The binder covers a mostly helical surface of the putative acetoin utilization protein AcuB from Aeromonadales, where nonpolar side chains lie among charged and polar ones. The target's sequence is: MPATVSEIMSSRVLGLPPSATLAEARTLMQRHHIRHLPVMEQDKLVGLVSQRDILAAQESSLEQGRNGHFLEQHSLAEIMKTGVTTVSPHAGIREAALYLQKHKYGCLPVVDKGRLVGIVTDSDFVAVAIHLLEVLDNQLNEQDDGFDAGELDELQAGHDGAEYRDDSPS

The starting design is a helical minibinder of 81 residues: MRRFTEEEKEFLRDNPDFVRALIEAFRELDEVLEKLKKPKGGSDDEEDRRERESLRARFYRLVEKLFELLEEFRRLKRRRR

Computed backbone of the complex, before any changes:
């Protein structure tokens, strides 16, 4: 079972400088199937932008009667979120989950020694949740004497163990 | 550890609240995953955001509950040593 952020994070960090255009960011995100893009000066995280942030900015521009070249004419610096919460790669995954729960953005950059080293998202925690359930399920369902999912229902119905099973151990 | 000892089987028989919590966690995860598969459409972005926030909150409560279940299970195994 994973214990630290470094064990679940995406360590392939793709980012763009704040001077990059919204069009460049959208293209990179589409090509690599990512929904959040760190904005970086060299290795340092300076901001964060999402696909929804870009779409929202484009939609607002069209409502104001601007032309259809908005994404090519504006930079990440103009819409990026700054001062974003980050986490150490050595942090526990339980702590990282609490940060993601409190933040509505769905993305938690991982910083080590001032450098962006990874990203953790809601999707990573879906995998963690499934893994935790598999661990619990395997521990409960690997009985030679028929202890399985049906036995879980039986135990919930009667806690005193009134059904006397054959106690042949192995 | 893939097999339960007699002490672990006794723990499960003696802890119906733990068993209930595990069954609820399985059911809740399945429900959350089904809702995440549904496409989001329509013109009401605020309603979609509220629903997604509620679903995220349920998901992270489930994650915390799963950690608590694992800790409790490990703690009880230590007491039986």
């Amino acid at each position: 079972m994973p214990a630290t952020v470094s064990e679940i994070m995406s360590s392939r960090v793709l980012g763009l400088p704040p001077s990059a255009t919204l069009a460049e960011a959208r293209t990179l995100m589409q090509r690599h199937h990512i929904r959040h893009l760190p904005v970086m000066e060299q290795d340092k995280l300076v901001g964060l932008v999402s696909q929804r942030d870009i779409l929202a900015a484009q939609e607002s521009s069209l409502e104001q009667g601007r032309n259809g070249h908005f994404l090519e004419q504006h930079s990440l610096a103009e819409i990026m979120k700054t001062g974003v919460t980050t986490v150490s790669p050595h942090a526990g995954i339980r702590e990282a989950a609490l940060y993601l729960q409190k933040h509505k953005y769905g993305c938690l950059p991982v910083v080590d020694k001032g450098r962006l080293v990874g990203i953790v998202t809601d999707s990573d925690f879906v995998a963690v949740a499934i893994h935790l359930l598999e661990v619990l399920d395997n521990q409960l369902n690997e009985q030679d004497d028929g202890f399985d999912a049906g036995e879980l229902d039986e135990l919930q119905a009667g806690h005193d163990g009134a059904e006397y099973r054959d106690d042949s151990p192995s | 550890m893939r097999r339960f000892t007699e002490e672990e089987k006794e723990f499960l028989r003696d802890n119906p609240d733990f068993v209930r919590a595990l069954i609820e966690a399985f059911r809740e995860l399945d429900e959350v995953l089904e809702k995440l598969k549904k496409p989001k459409g329509g013109s009401d972005d605020e309603e979609d955001r509220r629903e997604r926030e509620s679903l995220r909150a349920r998901f992270y409560r489930l994650v915390e509950k799963l950690f608590e279940l694992l800790e409790e299970f490990r703690r009880l195994k230590r007491r039986r040593r």

Every structure and binding outcome described here comes from computation, not experiment. Each mutant carries two script-chosen mutations in the binder and is compared with the template, the best design so far.

F59A with F73L appears to impair predicted binding to the target. Both remove aromatic rings from helix 3, but neither this mutant nor the starting design can be placed reliably on the target, so contacts cannot explain the loss.

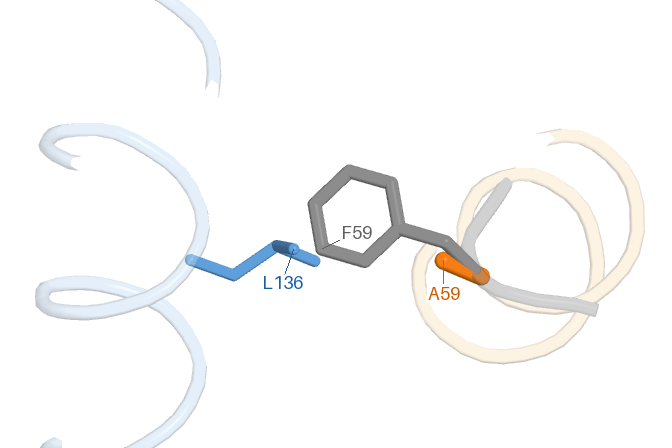
F59A near target L136, with the old binder laid onto the new pose, the old side chain gray, the new one orange and the target blue. These views use one predicted model apiece and draw its polar contacts as dashes; the discussion ignores those that don't recur across predictions.

In terms of modelled binding, R3N with L29Y leaves the binder about on par with the template. Helix 1 loses a positive charge and helix 2 gains a ring, while the binding mode remains uncertain.

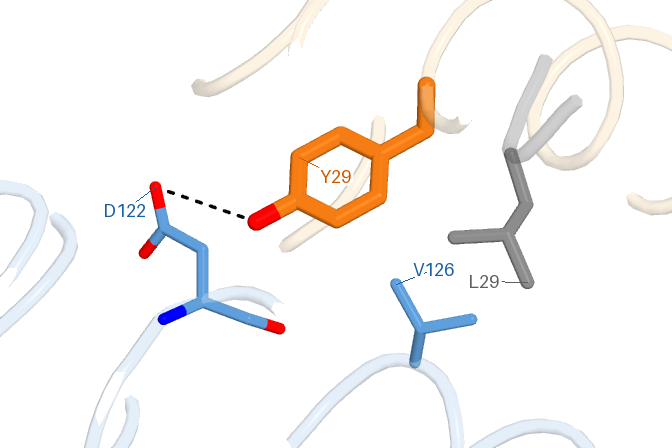
L29Y with target D122 and V126, the old binder overlaid on the new pose.

If the binder undergoes R13W and F67M, its complex is expected to form less readily. A bulky ring replaces a charge in helix 1, and a flexible chain replaces a ring in helix 3, but there is no dependable pose to interpret.

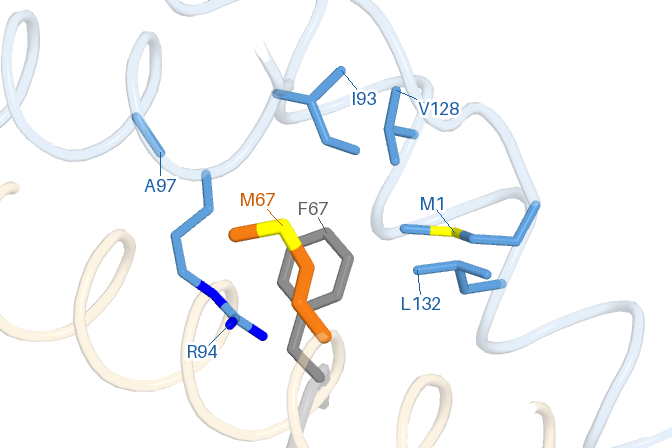
F67M among target M1, I93, R94, A97, V128 and L132.

For M1N with A57Y, predicted affinity is roughly flat. A polar amino terminus and a larger side chain in helix 3 leave the binder's placement unresolved.

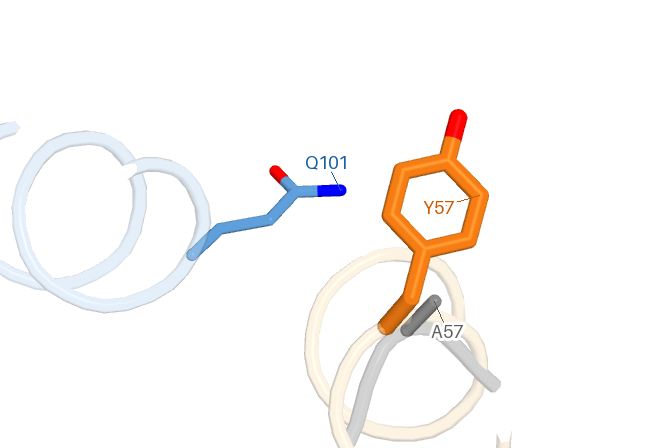
A57Y with target Q101, the old binder overlaid on the new pose.

R2A with R56A appears to weaken computed binding. Helices 1 and 3 each lose a positive charge, again without trustworthy contacts to explain the result. The starting design remains the template.

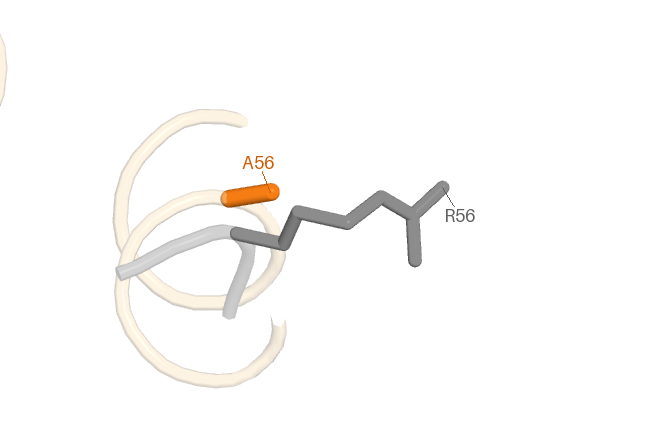
R56A, the old binder overlaid on the new pose, with no target residue close enough to draw.

In predicted binding, L12F with F26R makes the binder far superior to the template. A well-defined pose emerges, in which binder F12 in helix 1 rests against target Q139 and L140. Binder R26 in helix 2 lies along target L133 and forms a salt bridge with target D137. Arginine plausibly suits this site because its long stem can cover a leucine while its tip pairs with an acid, which phenylalanine cannot do. Neither mutation is tested alone, and both are carried forward.

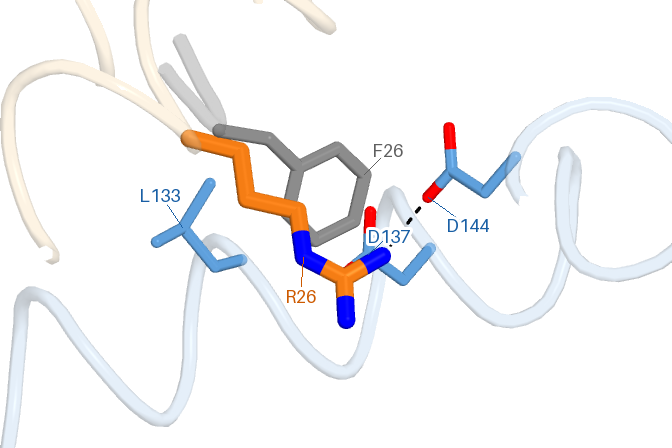
F26R with target L133, D137 and D144.

With R26Y and E64Q, the complex is predicted to form much less readily. Binder Y26 touches target L133 and L136 but gives up the salt bridge to D137. In helix 3, binder Q64 trades a salt bridge with target R94 for a hydrogen bond to its backbone and contact with target L98. The pose shifts, and although binder E68 now pairs with target R94, this apparently fails to replace the two original charge pairs.

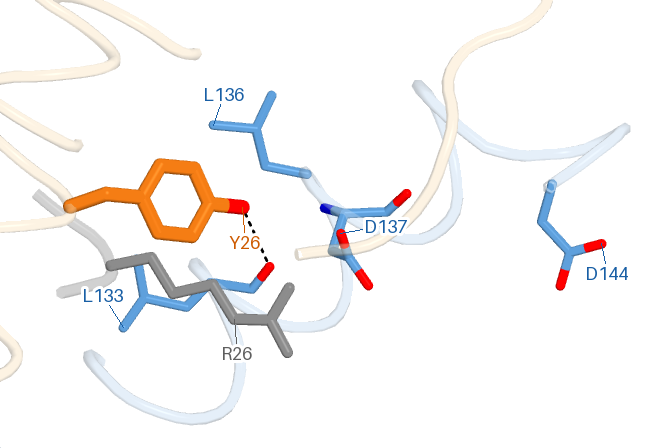
R26Y with target L133, L136, D137 and D144.

For D17E with L70F, predicted affinity goes up. Binder position 17 in helix 2 has no steady target contact before or after. In helix 3, binder L70 reaches only target M1, whereas F70 also reaches L132 and V135, suggesting that the ring fills this nonpolar patch better. Binder V19, R20 and I23 also gain contact with target L152, while binder E71 loses its bridge to target R94. The credit cannot be divided, and both mutations enter the template.

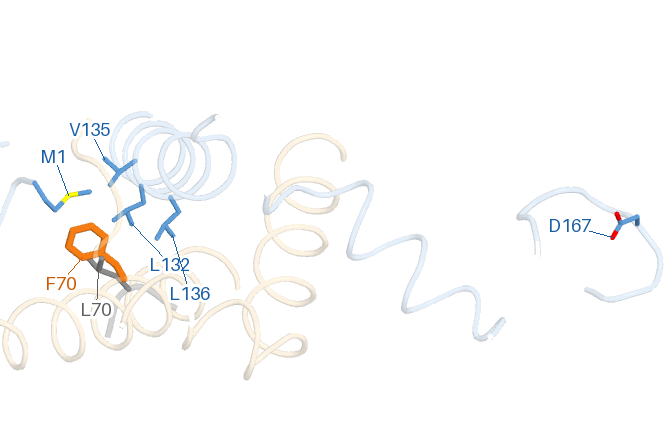
L70F with target M1, L132, V135, L136 and D167.

R2Y with R26H appears to have little effect on predicted binding. In a shifted pose, binder position 2 goes from grazing target Q139 and E142 to lying against F147. Binder H26 stays on target L133 and replaces the salt bridge to D137 with a hydrogen bond. A polar partner for that acid may be enough, unless the new tyrosine masks a loss. The template is unchanged.

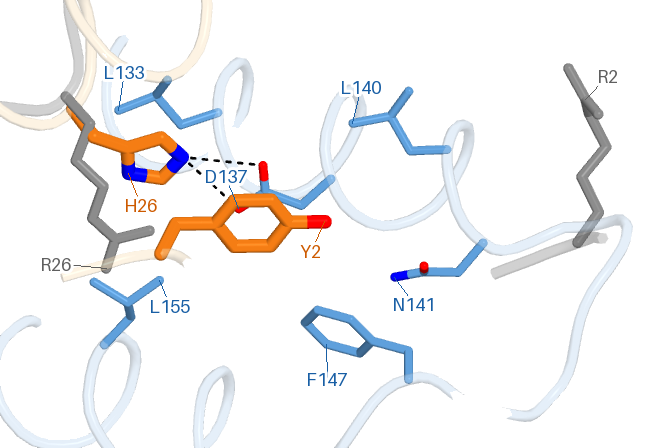
R2Y and R26H with target L133, D137, L140 and F147, the old binder overlaid on the new pose.

In modelled binding, R20Y with R26D makes the binder inferior to the template. Binder position 20 in helix 2 loses its contact with target L152. Binder D26 no longer covers target L133 and sets a negative charge beside D137, probably turning attraction into repulsion.

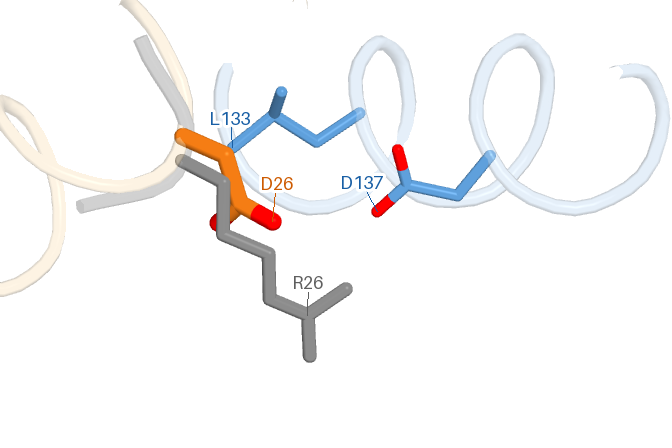
R26D with target L133 and D137, the old binder overlaid on the new pose.

If the binder takes on F67N and E71L, its complex is expected to form far less readily. In the template, binder F67 sits against target I93, R94 and L132, while binder E71 only brushes R94. The mutant has no reliable pose. Replacing a well-packed ring with a small polar amide is the likelier cause, although the two helix 3 mutations are not separated.

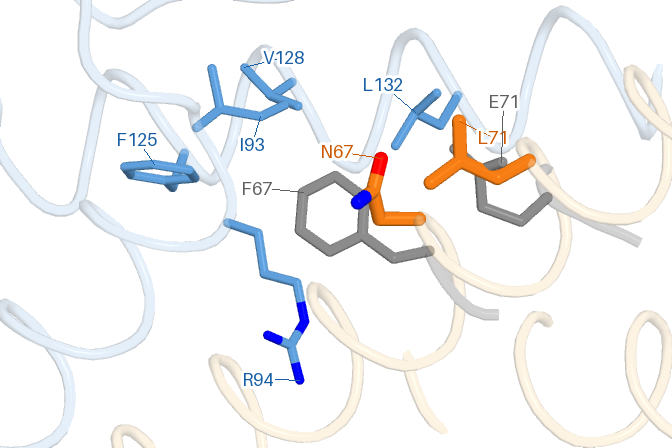
F67N and E71L with target I93, R94, F125, V128 and L132.

For F70L with F73H, computed affinity stays about level, and the template stands. Binder L70 keeps target M1 and exchanges L132 and V135 for L136. Binder F73 lies on target L136 and Q139, whereas H73 scarcely reaches L136. This end of helix 3 seems tolerant, which cautions against crediting the earlier gain to F70 alone.

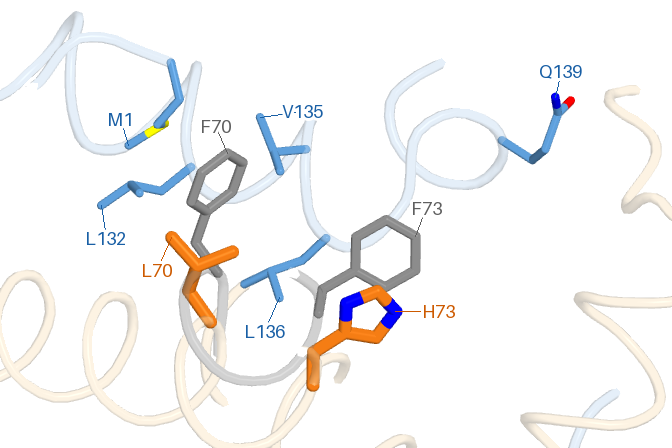
F70L and F73H with target M1, L132, V135, L136 and Q139.

F59T with E68R appears to impair predicted binding severely. Binder T59 retains target F125 and V126 but loses A129, and the pose shifts. Binder position 68 only skims target R94 before and after. Threonine may be too small and polar for the nonpolar patch, and reversing a charge near an arginine may add to the cost.

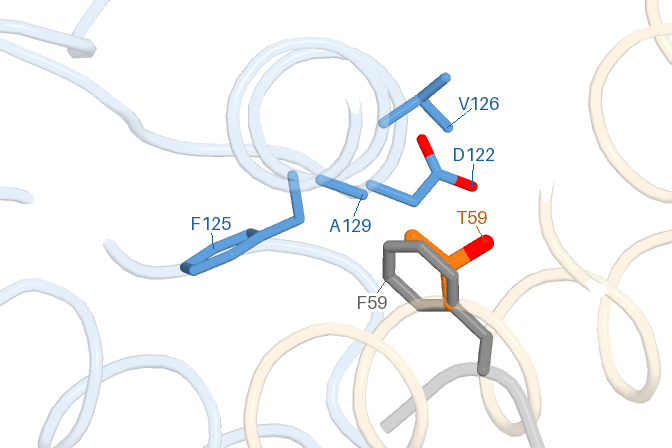
F59T with target D122, F125, V126 and A129.

As for computed binding, L22N with L66F leaves the binder far below the template. In helix 2, binder N22 keeps target L136 but loses L140, and binder R20 and I23 part from target L152. In helix 3, binder F66 meets the same target residues as the leucine it replaces: A129, L132 and L133. An amide probably suits the target's leucines poorly, though crowding by the ring could also contribute.

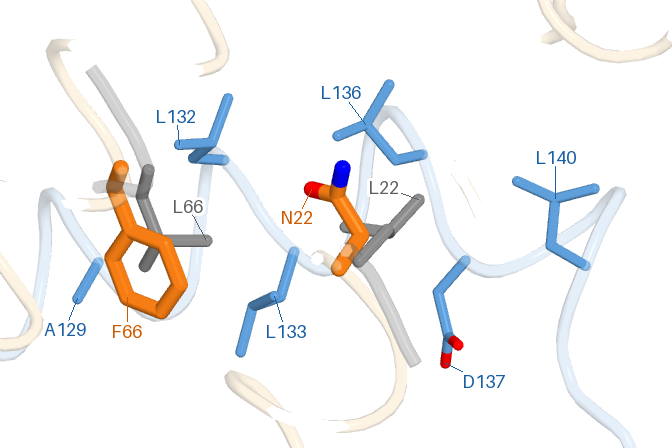
L66F and L22N with target A129, L132, L133, L136, D137 and L140.

If the binder undergoes E8R and F59L, its complex is predicted to form more readily. Binder position 8 in helix 1, previously without a steady contact, now lightly touches target Q139 and D144. Binder L59 holds target F125 and V126 and exchanges A129 for D122. As the pose shifts, binder V63 meets target F125, binder F70 meets target L136 and binder E71 regains its bridge to target R94, though binder F4 and V19 lose contacts. Since leucine also gives up target A129, nonpolar character and fit may matter more than that contact. Both mutations are carried forward and share the credit.

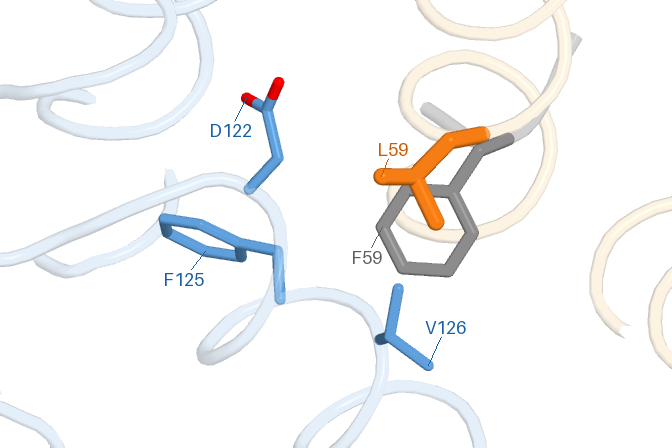
F59L with target D122, F125 and V126, the old binder overlaid on the new pose.

For I23R with E68D, predicted affinity is essentially unchanged. Binder position 23 has no steady target contact in either form. The pose shifts and binder D68 takes over a salt bridge to target R94 from binder E71, seemingly an even exchange. Neither mutation is kept.

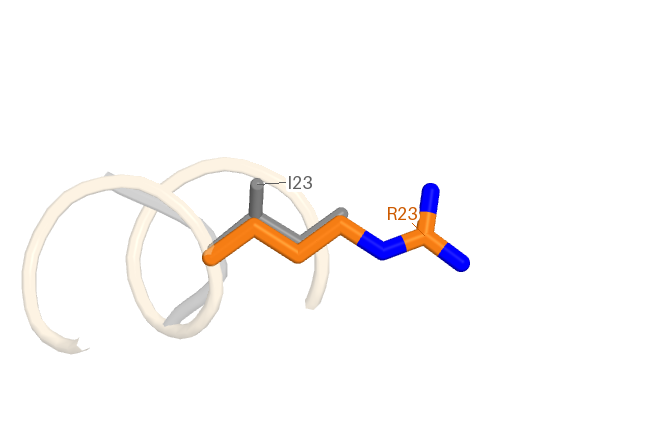
I23R, the old binder overlaid on the new pose, with no target residue close enough to draw.

The best design overall carries E8R, L12F, D17E, F26R, F59L and L70F, has a confidently modelled interface and is predicted to bind far better than the start. Its sequence is: MRRFTEERKEFFRDNPEFVRALIEARRELDEVLEKLKKPKGGSDDEEDRRERESLRARLYRLVEKLFELFEEFRRLKRRRR

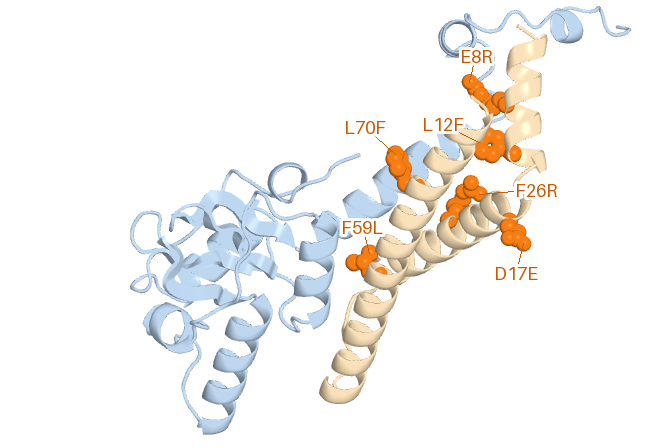
The whole final complex, with the target pale blue, the binder pale orange and side chains that differ from the start as orange spheres.

The predictions favor a binder whose helices 2 and 3 lay nonpolar side chains along the target from F125 to L140. Binder L22, L59, L66 and F67 appear central, supported by L29, L33, V63 and, from helix 1, F12, while positions 70 and 73 tolerate some change. Around this core they favor complementary polar groups: arginine, or perhaps histidine, at binder position 26 for target D137, and acids such as binder E64 and E71 for target R94. In the final model, binder R56 and Y60 also engage target D122, although neither is tested alone. Within the limits of paired mutations, the predictions disfavor small polar residues at binder positions 22, 59 and 67, extra bulk at 66, aspartate or tyrosine at 26, and the loss of negative charge near target R94.